# Modifying a minibinder against a Debaryomycetaceae glutaredoxin-like protein

The target is a glutaredoxin-like protein from Debaryomycetaceae.

Target sequence: MLASFKPLVKSTPLLVRRLSTGTPVSQKLELTFFTKATCMLCTNARGVLLDTLKDDSMKDKDLNLKIVDIMKPENSEAFDAYCFDVPVLHVDRSNQTKPVKFMHYFYNEKLLEEFNKE

Starting binder sequence: NEKYKEIFEIIFLYFYRLAIKEGDEEKIRKLEIMKKNFYDDVDKLSEEELDKLIIKMYKKMERILEGIQ

This is the structural model for those sequences.
Amino acid sequence: MLASFKPLVKSTPLLVRRLSTGTPVSQKLELTFFTKATCMLCTNARGVLLDTLKDDSMKDKDLNLKIVDIMKPENSEAFDAYCFDVPVLHVDRSNQTKPVKFMHYFYNEKLLEEFNKE
Amino acid sequence: NEKYKEIFEIIFLYFYRLAIKEGDEEKIRKLEIMKKNFYDDVDKLSEEELDKLIIKMYKKMERILEGIQ
């Protein structure tokens, strides 16, 4: 495989990074942040998350962020799941059967590493 | 809601001392997070809600100490 790729650059002196390989069908990031208003750890985690999403590598990413306040009556399932665990972030992709979870303390570098995974 | 805080502290200290004795940092961290989350809510929930929360809390602390996620 690698050998066949070297000849392919002959018509384009500039090696075209397979920018196209991920771009037209890049997996959409579905982010769900579970929080509550009075949670100091949640406030800190939210700040880290939002700052992470401002990184240059995230600028053109196809992503959706949903914020779930577990204390709202319509979110009782989230309350049952995470009432003792917020802050929690789910990272879902179409090529994953279960979310990647971040809990309790968030770090910019760790979030970026996950968000930029293939 | 001093009653619920007292109930919480009795149950919490029992499991916390077990986690400390084991030296299991993951269990200790999980219990400490539960404490923070409880105190965020204790003065904001109704007695009916707190009754249910205490039961959920006890069961979760048991699972944490047993090594069940």
């Amino acid at each position: 495989m690698l050998a066949s790729f070297k000849p392919l650059v002959k018509s384009t002196p500039l090696l075209v990074r397979r920018l196209s390989t991920g771009t037209p069908v890049s997996q959409k990031l579905e982010l769900t942040f579970f929080t509550k208003a009075t949670c100091m750890l949640c406030t800190n985690a939210r700040g880290v998350l939002l700052d992470t999403l401002k990184d240059d590598s995230m600028k053109d990413k196809d992503l959706n962020l949903k914020i779930v306040d577990i204390m709202k009556p319509e979110n009782s399932e989230a309350f049952d799941a995470y009432c003792f665990d917020v802050p929690v972030l789910h990272v879902d992709r179409s090529n994953q059967t279960k979310p990647v979870k971040f809990m309790h303390y968030f770090y910019n570098e760790k979030l970026l590493e996950e968000f930029n995974k293939e | 809601n001093e009653k619920y805080k007292e109930i919480f502290e009795i149950i919490f200290l029992y499991f916390y001392r077990l986690a400390i004795k084991e030296g299991d940092e993951e269990k200790i961290r999980k219990l400490e997070i539960m404490k923070k989350n409880f105190y965020d809510d204790v003065d904001k929930l109704s007695e009916e809600e707190l009754d249910k929360l205490i039961i959920k809390m006890y069961k979760k602390m048991e699972r944490i100490l047993e090594g069940i996620q």

All structures and outcomes here come from a structure prediction model, so real binding may differ.

## Helix 2 and the target's Lys36 loop

D41N is a probable large impairment to binding. Asp41, on the binder's second helix, lies against the target's Lys36 and forms a salt bridge with it. With Asn there, the model finds no reliable placement for the binder. The amide may fare badly because it gives up the charge and offers little nonpolar surface in return.

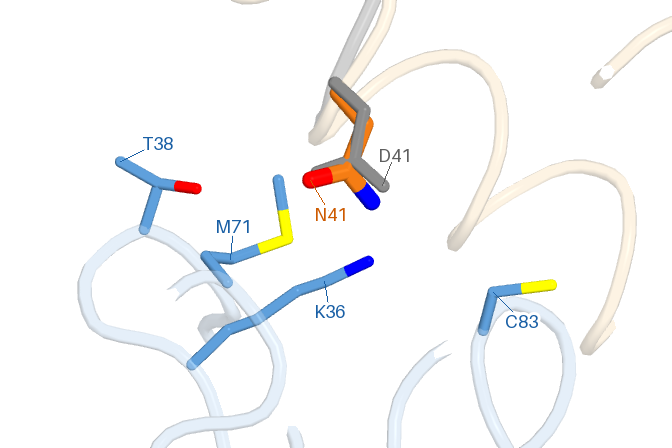
D41N laid onto the earlier design's pose near the target's Lys36, Thr38, Met71 and Cys83, with the old side chain gray, the new one orange and target residues blue. Each close-up shows one of several predicted models, with close polar atoms joined by dashes; the discussion ignores those that don't recur across predictions.

With N37E, the predicted affinity falls sharply. The binder's Asn37 hydrogen bonds to the target's Lys36 and to the backbone of Phe84 and Val86, while nestling against Cys83 and Phe84. The Glu variant has no dependable pose. An amide both donates and accepts hydrogen bonds, whereas the longer, charged Glu side chain only accepts them, which probably breaks this network.

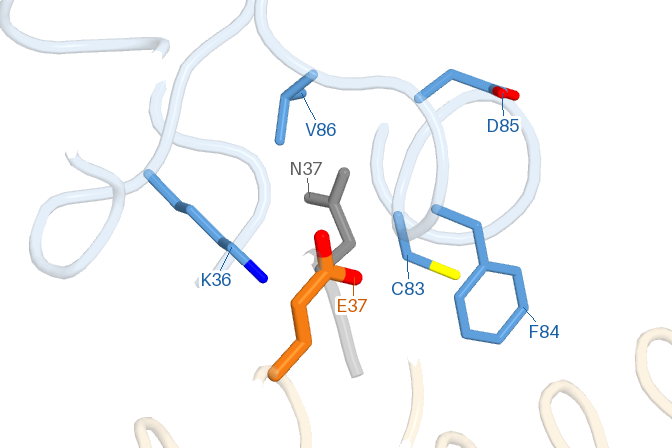
N37E beside the target's Lys36, Cys83, Phe84, Asp85 and Val86.

The next swap is D41M, and the predicted outcome is a large improvement. Met41 loses the salt bridge but stays against the target's Lys36 and extends to Met71, Phe79, Cys83 and Phe84. The binder's Lys56 also gains contact with Cys83. Charge at position 41 is therefore dispensable, apparently provided that the replacement fills this mostly nonpolar pocket, as Asn would not. This variant becomes the working design.

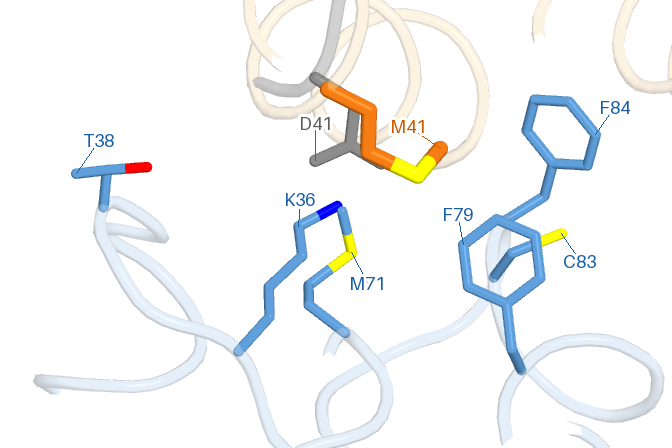
D41M among the target's Lys36, Met71, Phe79, Cys83 and Phe84.

In the presence of K44L, modelled binding appears enhanced. The binder's Lys44 touches and hydrogen bonds to the target's Thr38, which Leu44 only grazes. Elsewhere, the binder's Asp40 settles against Thr38 and bonds to it through its own backbone, and Arg29 meets the target's Tyr105. The benefit may thus be indirect, arising from a small shift in how helix 2 sits. K44L joins D41M in the working design.

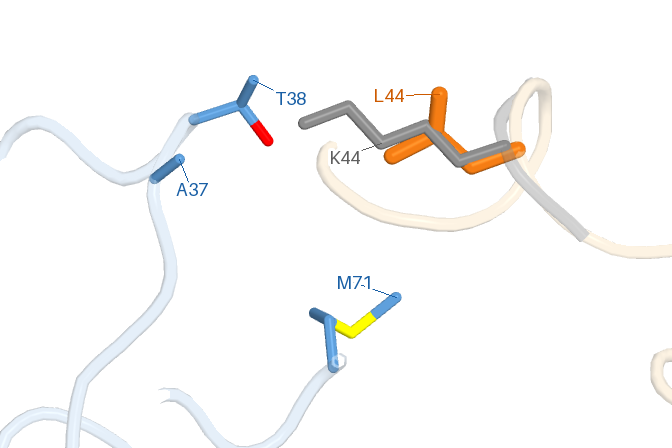
K44L near the target's Ala37, Thr38 and Met71.

The model says D40E leaves the interface about as strong as before. The binder's Asp40 forms a salt bridge with the target's Lys36 and touches Thr38 and Cys39. Glu preserves these interactions and trades the backbone hydrogen bond to Thr38 for a bond to the backbone of the target's Met40. Either acid seems to serve, and the working design keeps Asp.

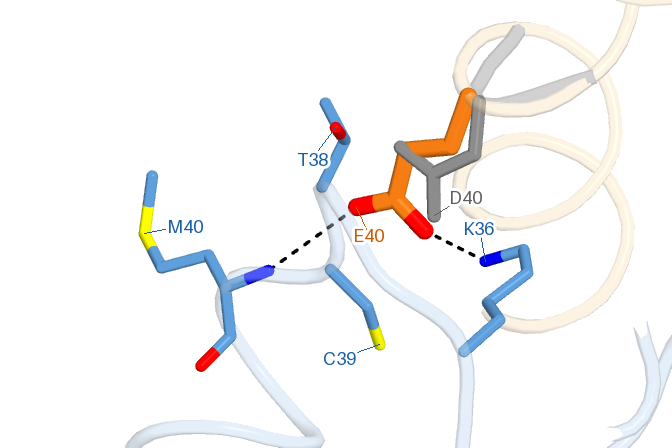
D40E with the target's Lys36, Thr38, Cys39 and Met40.

## The middle of the interface, from Thr38 to Phe84

Per the model, F38L probably lowers affinity a great deal. Both Phe and Leu at binder position 38 touch the target's Phe84, but contacts change farther along helix 2. Arg29 and Ile33 part from the target's Tyr105, and the binder's Lys36 leaves the target's Leu41. The aromatic ring may support the helix in a way that the smaller Leu cannot, so Phe stays.

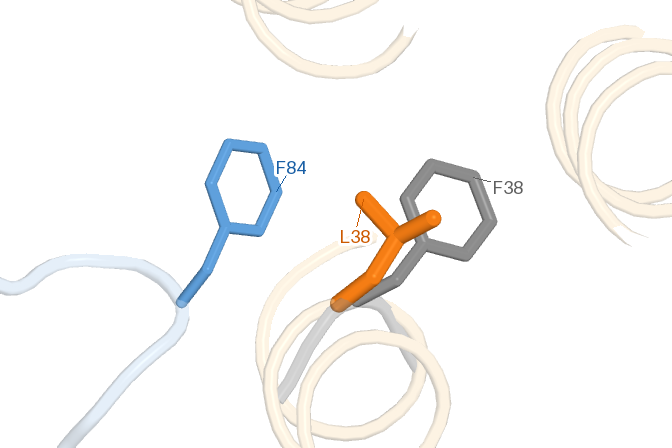
F38L next to the target's Phe84.

N37G is a probable severe impairment, and the model cannot settle on a bound arrangement. Gly removes the side chain with which the binder's Asn37 links the target's Lys36 to the backbone of Phe84 and Val86. It also tends to destabilize helices. Together with N37E, this suggests that the site needs a well-placed amide.

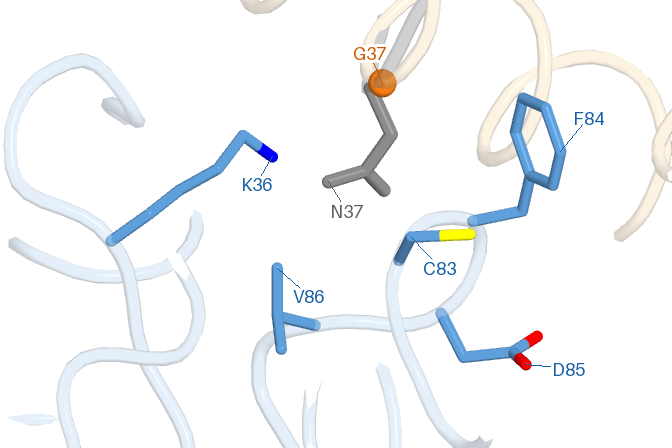
N37G laid onto the earlier design's pose, with the target's Lys36, Cys83, Phe84 and Val86.

With M41I, the computed affinity falls steeply. The binder's Ile41 still reaches the target's Lys36, Met71 and Phe79, but misses Cys83 and Phe84. The binder's Asn37 loses touch with Cys83 as well. Being hydrophobic is evidently not enough: the short, branched Ile probably cannot follow the pocket as the flexible Met does. Met41 is retained.

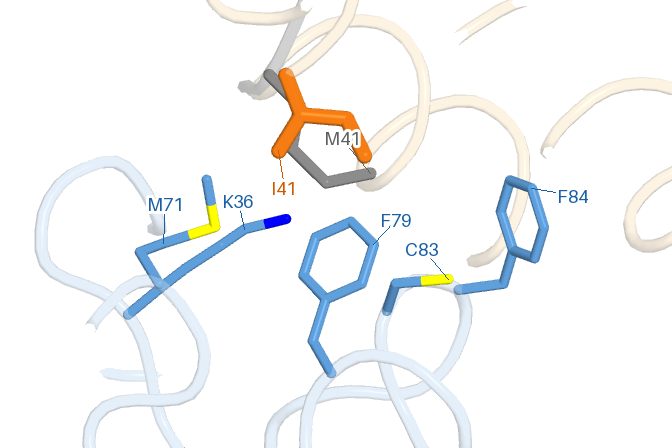
M41I among the target's Lys36, Met71, Phe79, Cys83 and Phe84.

Another swap is D40H, and the expected outcome is a large decline in binding. The binder's His40 hydrogen bonds to the target's Lys36, Thr38 and Ala37 backbone, but the salt bridge and the Cys39 contact disappear. The binder's Met41 also separates from the target's Lys36. Since Glu is tolerated here, the likely requirement is a negative charge, for which neutral hydrogen bonds are a poor substitute. Asp40 remains.

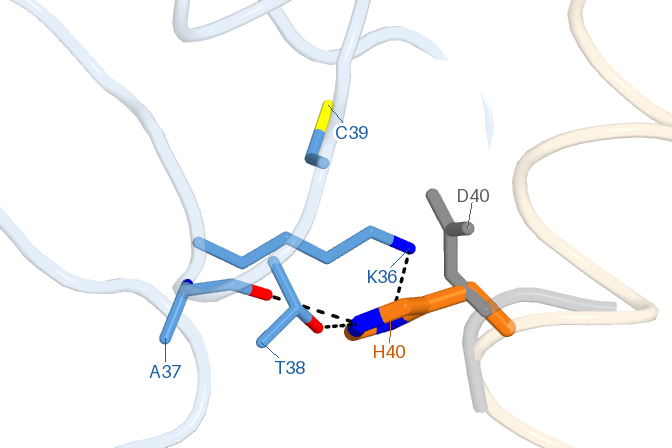
D40H with the target's Lys36, Ala37, Thr38 and Cys39.

## Helix 3 against Phe79 and Asp80

In the presence of L53N, predicted binding appears greatly diminished. Leu53, on the binder's third helix, rests against the target's Phe79 and Phe84. Asn only brushes these rings and Cys83, while the binder's Asn37 and Lys56 both lose Cys83. A polar amide is presumably a poor cover for this aromatic surface, and Leu is kept.

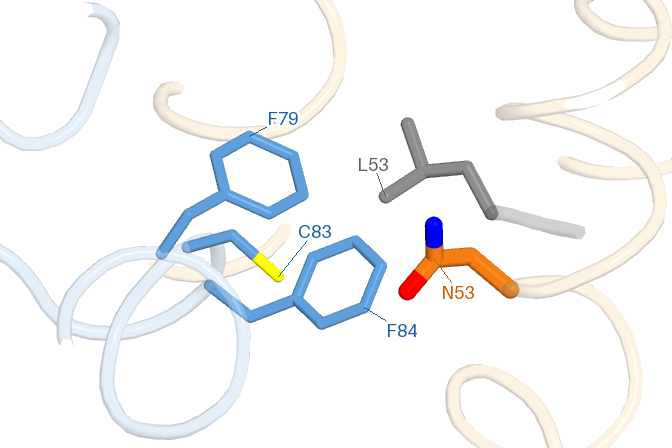
L53N facing the target's Phe79, Cys83 and Phe84.

The model says K56W weakens the interface. The binder's Lys56 lays its chain along the target's Cys83 and Phe84 and hydrogen bonds to the backbone of Asp80. Trp gives up these interactions and leans on Phe79 and Asp80 instead. A slender chain with a polar tip seems to fit better than a bulky ring, and the swap is dropped.

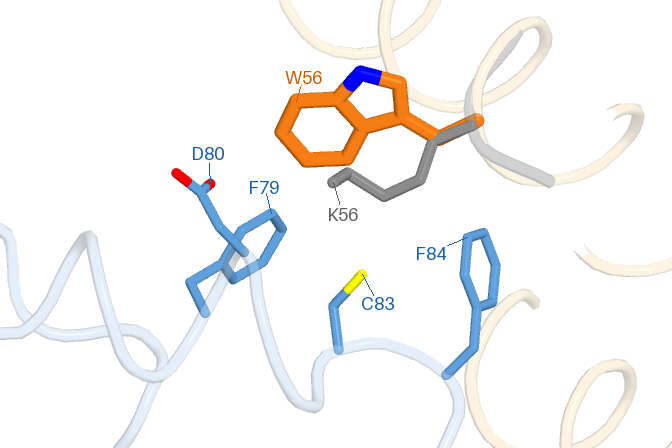
K56W near the target's Phe79, Asp80, Cys83 and Phe84.

## The His104, Tyr105 and Leu41 side

Per the model, R29H probably does not alter affinity. Arg29, on the binder's second helix, hydrogen bonds to the target's His104 and touches Tyr105. His does both and also lies against His104. The positive charge of Arg seems unnecessary, but this variant brings no clear gain and is not adopted.

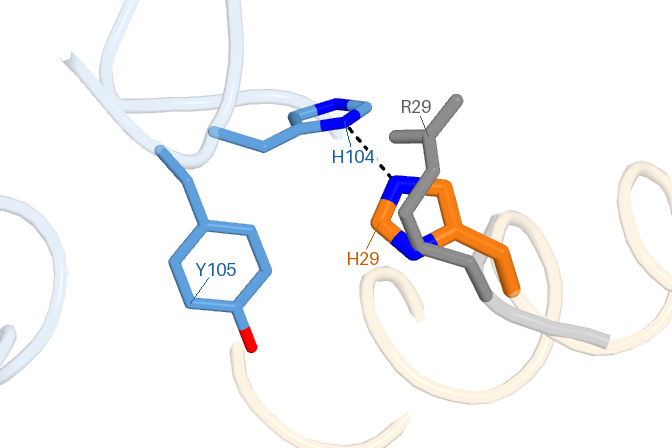
R29H beside the target's His104 and Tyr105.

R29M is a probable improvement in binding. The binder's Met29 gives up the hydrogen bond and lies against the target's His104 and Tyr105. His touches the same rings without benefit, so the advantage may come from covering them with a flexible, nonpolar chain that is easier to remove from water. The working design now carries R29M/D41M/K44L.

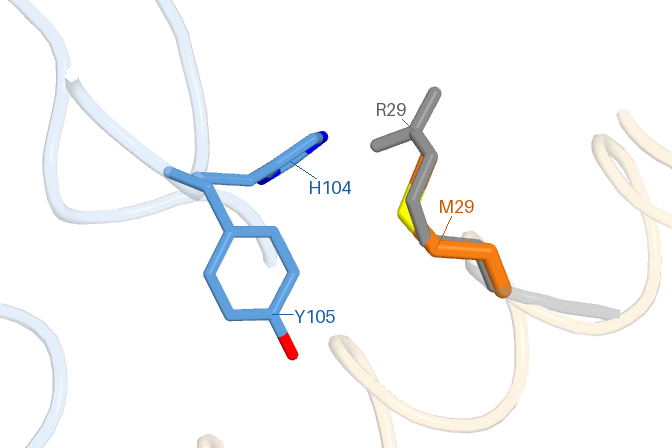
R29M beside the target's His104 and Tyr105.

With K36M, the predicted affinity stays about where it was. The binder's Lys36 touches the target's Leu41, and Met does likewise. The contact probably depends on the nonpolar stretch that both side chains share, with little role for the charge. The working design keeps Lys.

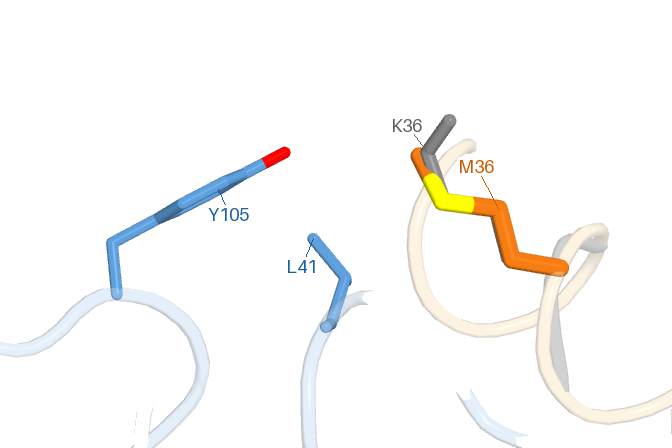
K36M near the target's Leu41 and Tyr105.

## Helices 3 and 1

The binder next receives L53R, and the computed outcome is a large decline. Arg53 keeps contact with the target's Phe79 and gains a salt bridge to Asp80, but abandons Phe84. On helix 2, Met29 loses the target's His104, Asn37 loses Cys83, and Asp40 no longer rests against Thr38. As with L53N, a polar side chain seems unable to replace Leu against the aromatic pair, even with a new salt bridge. Leu53 stays.

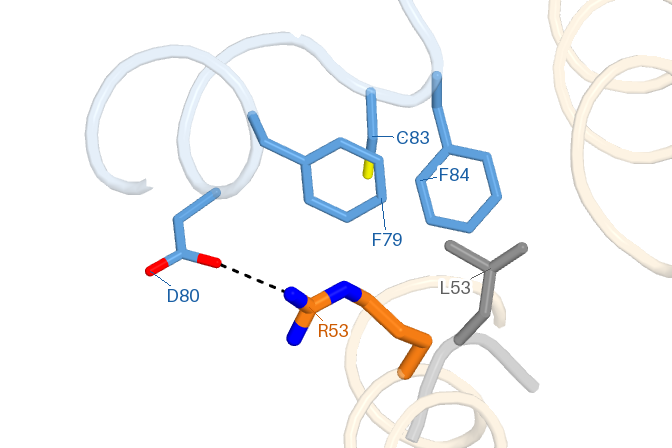
L53R with the target's Phe79, Asp80, Cys83 and Phe84.

In the presence of L13N, modelled binding appears essentially unaffected. Position 13 lies on the binder's first helix, and neither Leu nor Asn makes lasting contact with the target, which is consistent with the neutral result. The swap is not carried forward.

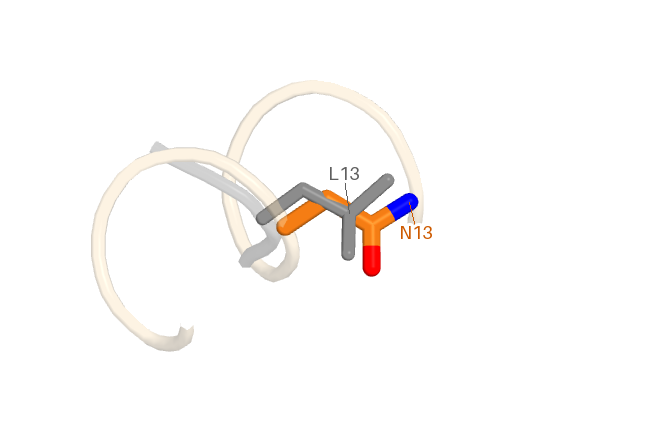
L13N, with no target residue close enough to be drawn.

The model says M57V leaves the strength of the interface roughly intact. Val, like the binder's Met57, touches the target's Phe84. The binder's Ile33 gains the target's Leu41, while Asn37 loses Cys83, Asp40 loses Cys39, and Lys56 loses its bond to Asp80. These shifts have little net effect, suggesting that position 57 accepts a smaller nonpolar residue. Met is retained.

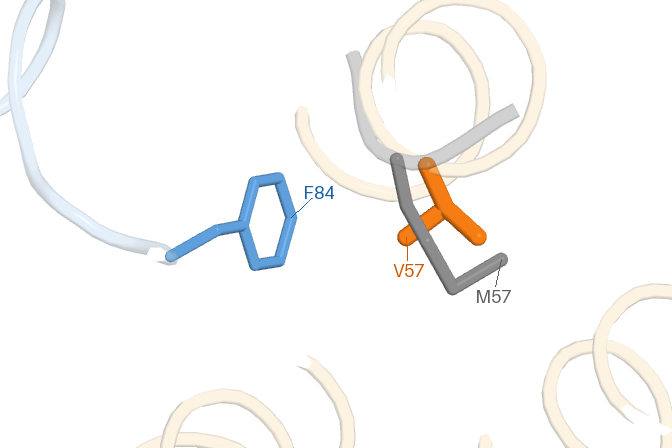
M57V against the target's Phe84.

## What the target wants from a binder

The best design is R29M/D41M/K44L. It is predicted to bind far better than the starting design, and its modelled interface is a confident one.

Final binder sequence: NEKYKEIFEIIFLYFYRLAIKEGDEEKIMKLEIMKKNFYDMVDLLSEEELDKLIIKMYKKMERILEGIQ

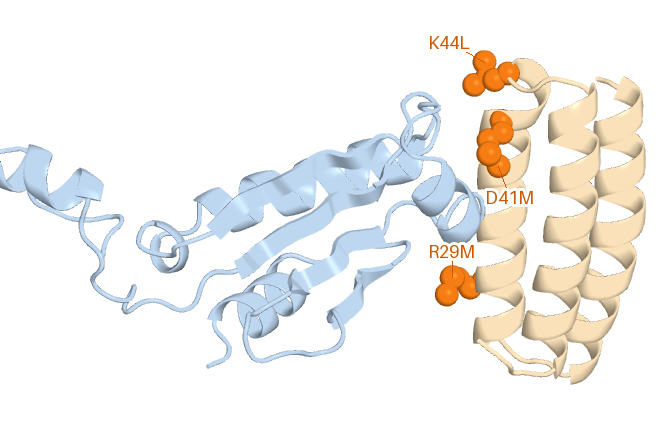
The whole final complex, with the target pale blue, the binder pale orange and the side chains that differ from the start shown as orange spheres.

The predictions favor nonpolar cover for the target's surface around Phe79 and Phe84. On the binder, this means a long, flexible Met at 41, Leu at 53 and Phe at 38, with either Met or Val at 57. The binder's Met34 and Lys60 also touch Phe84, and Lys60 pairs with Asp85, although neither position is varied here.

The favored polar anchors on the binder are Asn37, which bonds to the target's backbone, an acid at 40 opposite the target's Lys36, and Lys56 reaching toward Asp80. At the edges, the model prefers Met at 29, lying with Ile33 against the target's His104 and Tyr105, and Leu over Lys at 44.

The predictions argue against Glu or Gly at binder position 37, Leu at 38, His at 40, Asn or Ile at 41, polar residues at 53 and Trp at 56. They also caution against adding a hydrogen bond or salt bridge at the expense of a close nonpolar fit.